# Fitting two helices to an Alba-like domain

How does a small protein hold on to a surface that is both oily and charged? The site on this DNA/RNA-binding Alba-like domain-containing protein from *Blepharisma stoltei* sets hydrophobic helix and strand residues beside arginines, lysines and acids. A binder has to cover the first kind while accommodating the second.

The target: MESEDNTIKVSAKSNPGSYIFEGKEKLKSKGSVAFHAIGGSIVNAVRASERLIDLGYATLTKFETSCIDEKDFNGQPRKVYKVVLQLARTPDFDSIYDEFEKKRATKN

The starting design, a 64-residue minibinder with two helices: MDYDEDDEEWNKFMSSFDGILNSMLNSFLSALSSSGSSDAEEAFRAFIRRLFALIRFLRRLFRQ

Backbone model:
Amino acid sequence: MESEDNTIKVSAKSNPGSYIFEGKEKLKSKGSVAFHAIGGSIVNAVRASERLIDLGYATLTKFETSCIDEKDFNGQPRKVYKVVLQLARTPDFDSIYDEFEKKRATKN
Amino acid sequence: MDYDEDDEEWNKFMSSFDGILNSMLNSFLSALSSSGSSDAEEAFRAFIRRLFALIRFLRRLFRQ
């Protein structure tokens, strides 16, 4: 695997369901997932993280914040706040994941 | 996609709050940028923790 294997960059425009799915797949393949979000994407990252935790797939293991110096379209400096939410799979992950896969298979 | 019907209804419910949640976040971040306080990072972390708690609270209301 290449660098940033467990990383998902969150967009404000994508629906949370796709991040929940991508997060589950990272948890399964890597054991952890790290949602990276800036500005308006932060709410989506928190929503996806909260859902994975609520379903029993994961716990929050790292919570990092930072401030990035950027320039707006006029060239004026501004600060952009970033969050990284890292989750690790729970001991129950496999059983919950397998039950979900059974439901998905029966819908076909 | 790969999420159940509760997620679809939950996402509809939450979409009515997305504008408010993003407005709260943006106002908070603007205040942080203006303050220049050494406590800015801890305040931001506390705000994100409260956002988690708020979303959990809304989920509990949704399930009632």

All structures and outcomes here are computed rather than measured, so the predicted effects on binding may be mistaken. Each variant is built on the running best and compared with it.

## The binder's N-terminal loop

What does p.Met1Ser + p.Asp2Arg do? Binder Met1 has no steady contact, while Asp2 rests on the target's Phe21 and Phe100. The variant ranks higher and becomes the running best. Ser1 also lacks a steady partner, and Arg2 only grazes target Ser18 and Phe21. Farther away, binder Leu25 gains target Val43 and binder Phe44 gains target Val83, but the local contacts don't explain the improvement.

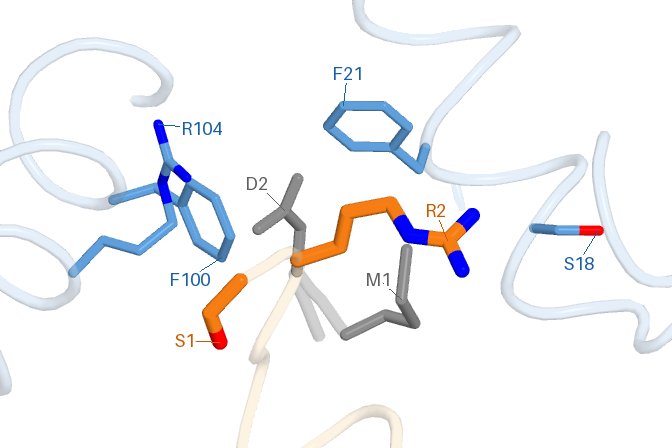
Changes p.Met1Ser + p.Asp2Arg near target Ser18, Phe21 and Phe100, with old side chains gray, new ones orange and target residues blue. Here and below, any dashes link polar atoms that lie close in one sampled model; the discussion ignores those that don't recur across predictions.

## The hydrophobic patch and neighbouring strands

How does p.Leu25Ile + p.Leu51Ser fare? Both binder leucines touch target Val43, and Leu51 also covers Val46. The ranking is about the same, so the running best stays. Ile25 meets target Ile42 and Val43, while Ser51 hardly reaches Val46. Binder Phe44 loses several contacts, but Arg56 gains a salt bridge to target Asp54, so gains may offset losses.

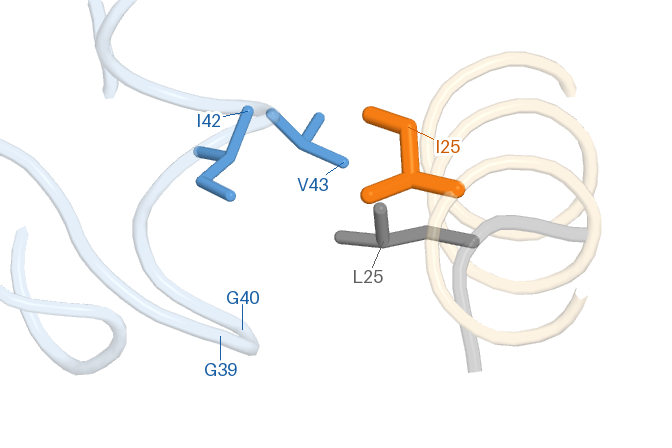
Change p.Leu25Ile beside target Gly39, Gly40, Ile42 and Val43.

What about p.Glu41Pro + p.Leu51Tyr? Binder Glu41 hydrogen-bonds to target Thr65, and Leu51 lies on target Val43 and Val46. This pair ranks lower. Tyr51 still covers both valines, but Pro41 only brushes Thr65, and binder Asp7 loses its salt bridge to target Arg51. Proline may strain the helix, or the aromatic ring may fit poorly.

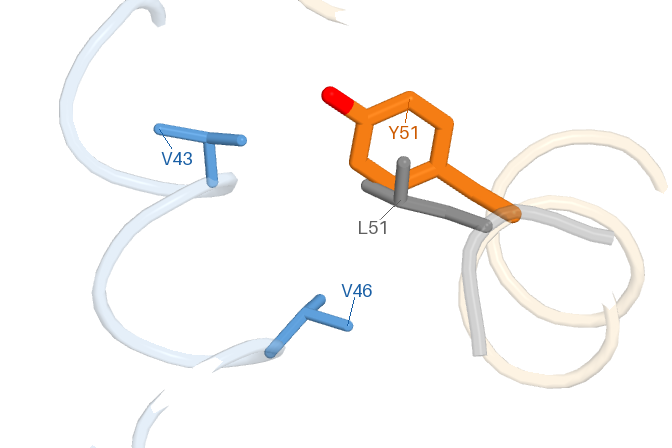
Change p.Leu51Tyr against target Val43 and Val46.

Does p.Glu41Arg + p.Arg63Asn matter? Besides binder Glu41's bond to target Thr65, it involves binder Arg63, which pairs with target Asp54 but sits near target Arg51. The ranking holds level. Arg41 leans on target Cys67 and Asn63 has no steady partner, suggesting that neither original polar link is essential.

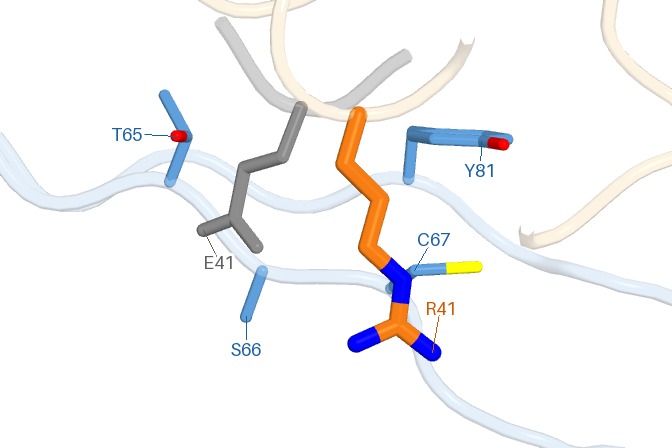
Change p.Glu41Arg near target Thr65, Ser66, Cys67 and Tyr81.

## Around the target's Arg51

What happens with p.Asp7Glu + p.Trp10Tyr? Binder Asp7 forms a salt bridge with target Arg51, and Trp10 skims target Glu50 and Arg51. The variant ranks higher, and both changes carry forward. Glu7 keeps the bridge, Tyr10 settles against Arg51, and binder Arg59 no longer crowds that like charge. A longer acid and a smaller ring may suit this arginine, though their contributions can't be separated.

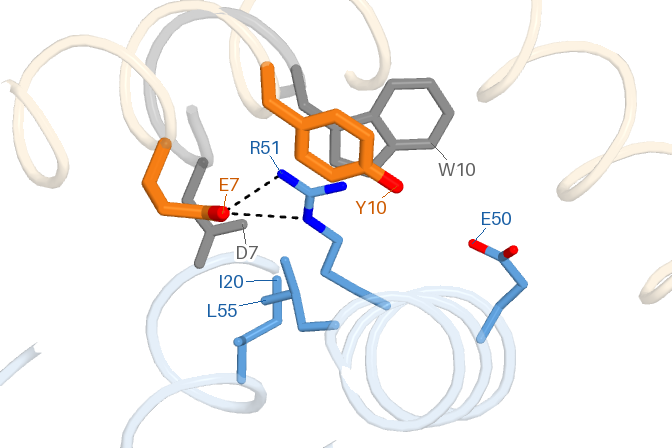
Changes p.Asp7Glu + p.Trp10Tyr near target Ile20, Glu50, Arg51 and Leu55.

Where does p.Tyr10Leu + p.Arg56Met land? Binder Tyr10 lies against target Arg51, and binder Arg56 against target Glu50. It ranks alongside the running best, which stays. Leu10 and Met56 keep the same partners, so these positions may need packing more than a ring or a charge.

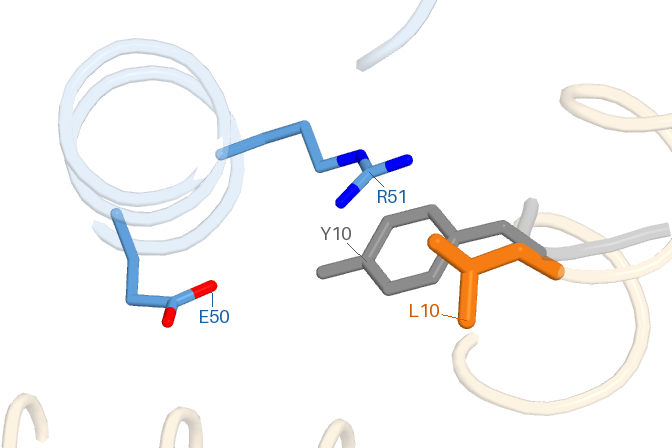
Change p.Tyr10Leu beside target Glu50 and Arg51.

## Across both binder helices

What comes of p.Phe44Tyr + p.Ile55Phe? Binder Phe44 nestles among target Ile42, Thr65, Tyr81 and Lys82, while Ile55 spans target Val46, Arg47 and Glu50. The result ranks lower. Both replacements keep those partners, with Tyr44 adding a hydrogen bond to the Lys82 backbone and Phe55 reaching target Val43. However, binder Asn22 and Leu25 each lose a contact, so the extra bulk may unsettle the first helix.

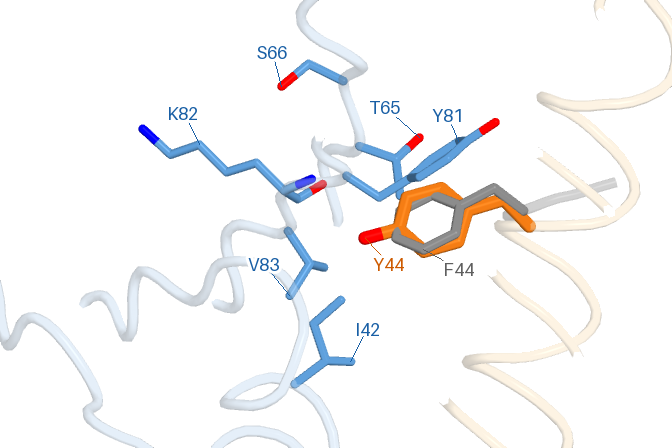
Change p.Phe44Tyr among target Ile42, Thr65, Tyr81, Lys82 and Val83.

How about p.Glu7Ile + p.Asn22Trp? Binder Glu7 pairs with target Arg51, and Asn22 touches target Val43. This one ranks below the running best. Trp22 stays on Val43, but Ile7 finds no steady contact. The missing salt bridge is a plausible cause, although the large tryptophan could contribute.

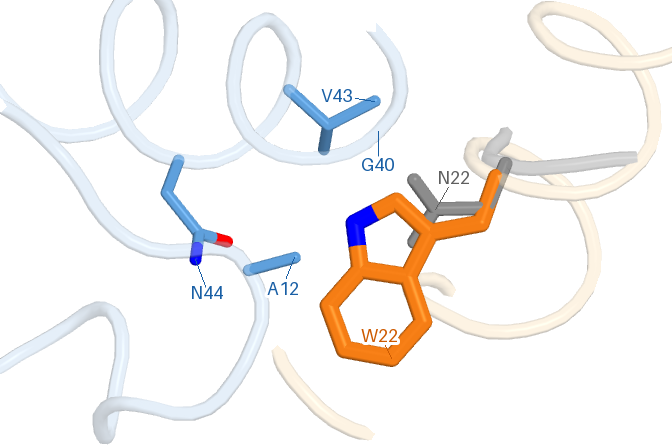
Change p.Asn22Trp near target Ala12, Gly40, Val43 and Asn44.

What does p.Phe44Trp + p.Leu51Phe bring? Binder Phe44 sits between target Ile42 and the strand residues Thr65, Tyr81 and Lys82, with Leu51 on the target's two valines. The variant ranks far lower. Trp44 trades all those neighbours for target Leu60 and Phe63, and Phe51 keeps only Val46. The larger rings probably cannot fit the original arrangement together.

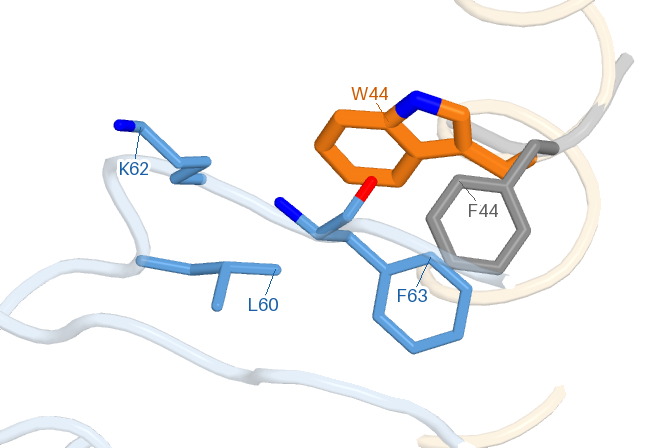
Change p.Phe44Trp near target Leu60, Lys62 and Phe63, with the old binder laid onto the new pose.

And p.Glu7Gln + p.Leu51Met? Binder Glu7 supplies the salt bridge to target Arg51, while Leu51 covers target Val43 and Val46. It ranks lower. Gln7 makes a hydrogen bond to Arg51, and Met51 retains both valines. A neutral amide may be a poor substitute for the acid, but methionine could share the blame.

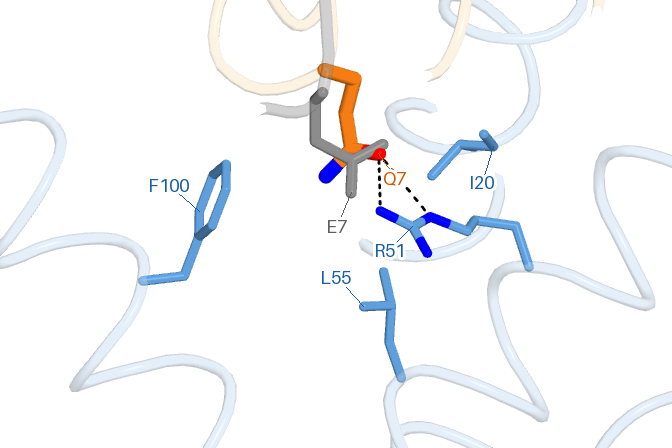
Change p.Glu7Gln near target Ile20, Arg51, Leu55 and Phe100.

What is the effect of p.Asn22Lys + p.Ile48Val? Binder Asn22 contacts target Val43, and Ile48 contacts target Phe63. The ranking barely moves, and neither change is kept. Lys22 and Val48 preserve those contacts, apparently because a lysine's carbon chain and a shorter branched side chain both suffice.

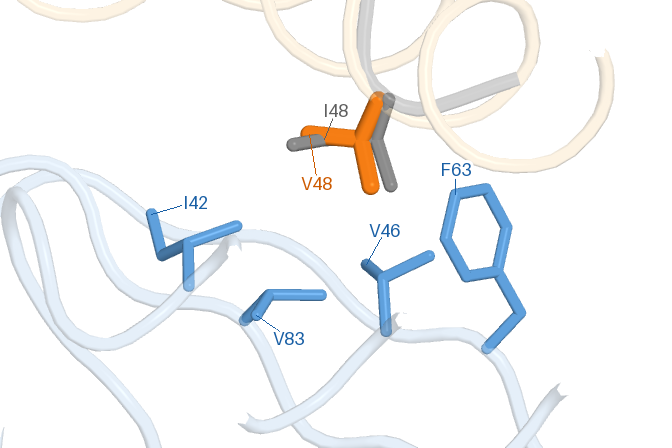
Change p.Ile48Val near target Ile42, Val46, Phe63 and Val83.

How does the interface respond to p.Leu51Asp + p.Phe52Leu? Next to binder Leu51 on the target's valines, Phe52 reaches target Val46, Ser49, Glu50 and Leu85. This variant ranks far lower. No reliable bound arrangement emerges, so its contacts can't be read. Since the variant with neutral Ser51 holds level, burying a charge, losing the Phe52 ring, or both seem likelier causes than a smaller residue 51.

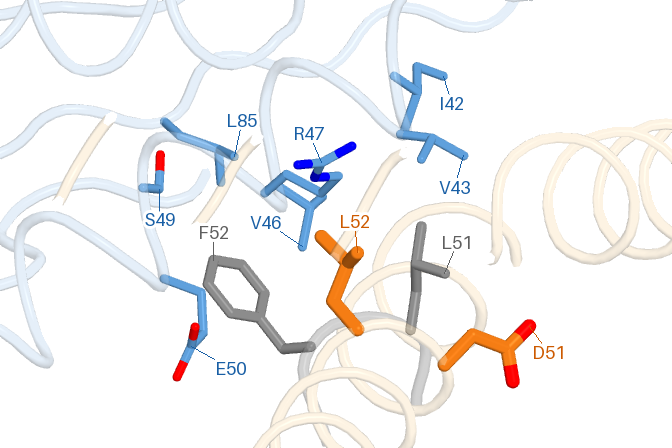
Changes p.Leu51Asp + p.Phe52Leu near target Val43, Val46, Glu50 and Leu85, with the variant laid onto the earlier design's pose.

What follows from p.Leu25Phe + p.Arg59His? Binder Leu25 sits on target Ile42 and Val43, and Arg59 forms salt bridges with target Glu50 and Asp54. The pair ranks lower. Phe25 adds target Gly39, but binder Leu21 loses Val43. His59 hydrogen-bonds to both acids and target Arg51, yet histidine is mostly uncharged, which may make it a poorer partner for the acids.

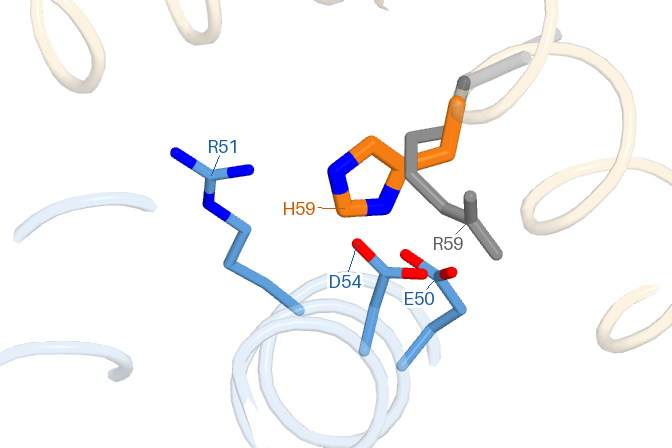
Change p.Arg59His facing target Glu50, Arg51 and Asp54.

## The N-terminal loop and the helices

How does p.Ser1Gln + p.Leu25Lys compare? Binder Ser1 grazes target Lys103, while Leu25 covers target Ile42 and Val43. It ranks far below the running best. Gln1 remains just as peripheral, whereas Lys25 leaves Ile42 and lies over target Gly39, Gly40 and Val43. A charge on this nonpolar surface is the likelier problem.

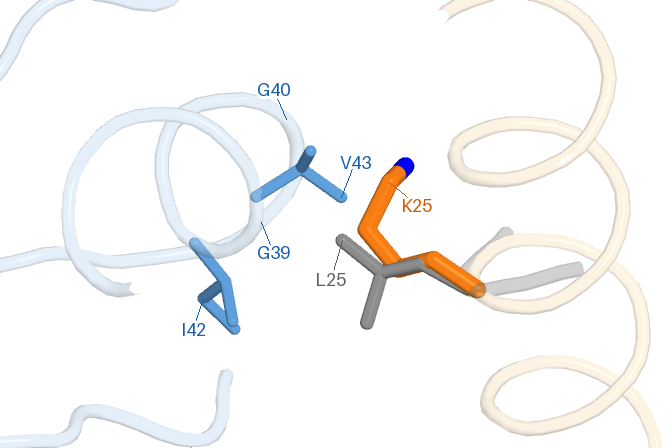
Change p.Leu25Lys over target Gly39, Gly40, Ile42 and Val43.

What of p.Ser1Phe + p.Leu51Met? Binder Ser1 only brushes target Lys103, and Leu51 rests on target Val43 and Val46. The variant ranks lower. Phe1 has no steady contact, and Met51 keeps both valines, so the contacts offer little explanation. Both Met51 variants fall behind, casting suspicion on that flexible side chain without isolating it.

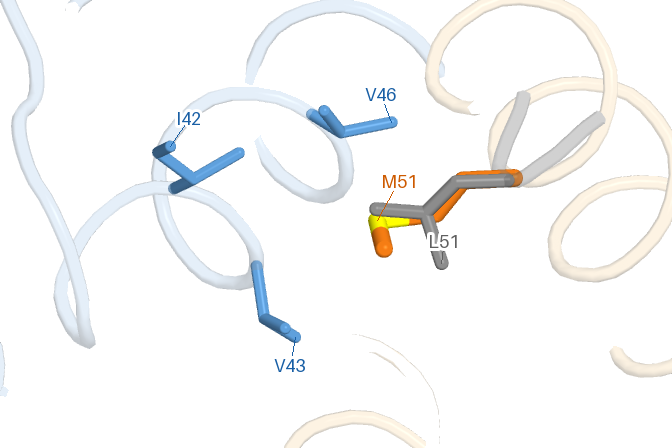
Change p.Leu51Met beside target Ile42, Val43 and Val46.

What does p.Asp4Thr + p.Asn11Leu do? Binder Asp4 skims target Arg104, and Asn11 lightly touches target Gly17, Ile20 and Arg47. The variant ranks higher and becomes the running best. Thr4 tucks against target Phe100, Lys103 and Arg104, while Leu11 settles on Gly17. Binder Arg2 now leans on target Phe21, and binder Tyr3 hydrogen-bonds to the Gly17 backbone. Together, the less polar replacements seem to seat the N-terminal end more closely.

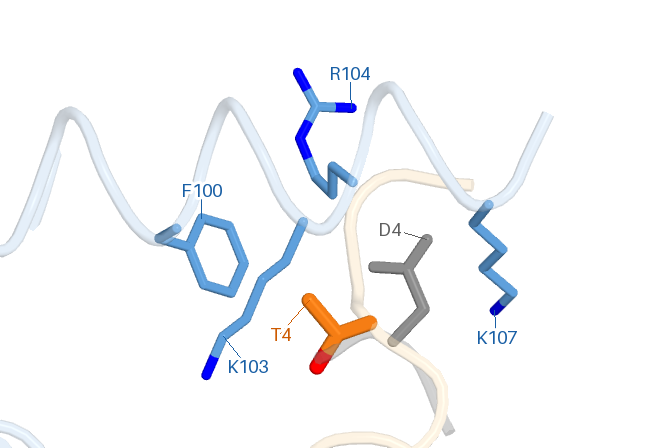
Change p.Asp4Thr beside target Phe100, Lys103, Arg104 and Lys107.

## The whole interface

That variant is the overall best and ranks far higher than the start, with a confidently predicted interface. It carries p.Met1Ser + p.Asp2Arg + p.Asp4Thr + p.Asp7Glu + p.Trp10Tyr + p.Asn11Leu.

The final design: SRYTEDEEEYLKFMSSFDGILNSMLNSFLSALSSSGSSDAEEAFRAFIRRLFALIRFLRRLFRQ

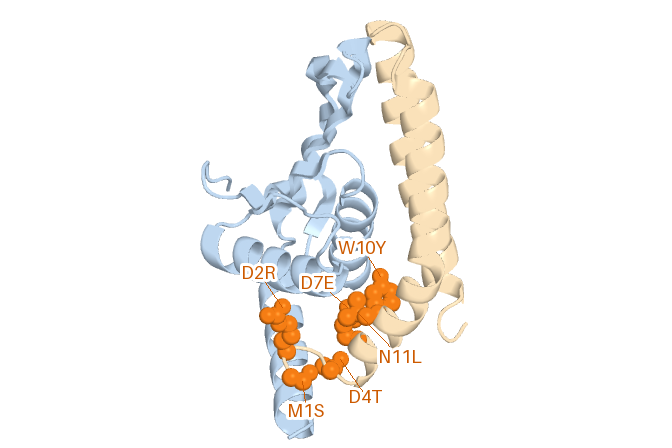
The final complex, with the target pale blue, the binder pale orange and side chains that differ from the start as orange spheres.

Because every variant pairs two changes, preferences at single positions remain inferences. At the hydrophobic centre, the predictions favor leucine or isoleucine at binder position 25 over target Ile42 and Val43, leucine at 51, isoleucine at 55, and phenylalanines at 44 and 52 reaching the target's strands.

Around that centre, they favor glutamate at binder position 7 for target Arg51, tyrosine or leucine at 10, and arginine at 59 for target Glu50 and Asp54. Threonine at binder position 4 and leucine at 11 together suit the surface near target Phe100 and Gly17. The predictions argue against charges at binder positions 25 and 51, bulkier residues in the centre, and neutral replacements for the salt bridges at 7 and 59.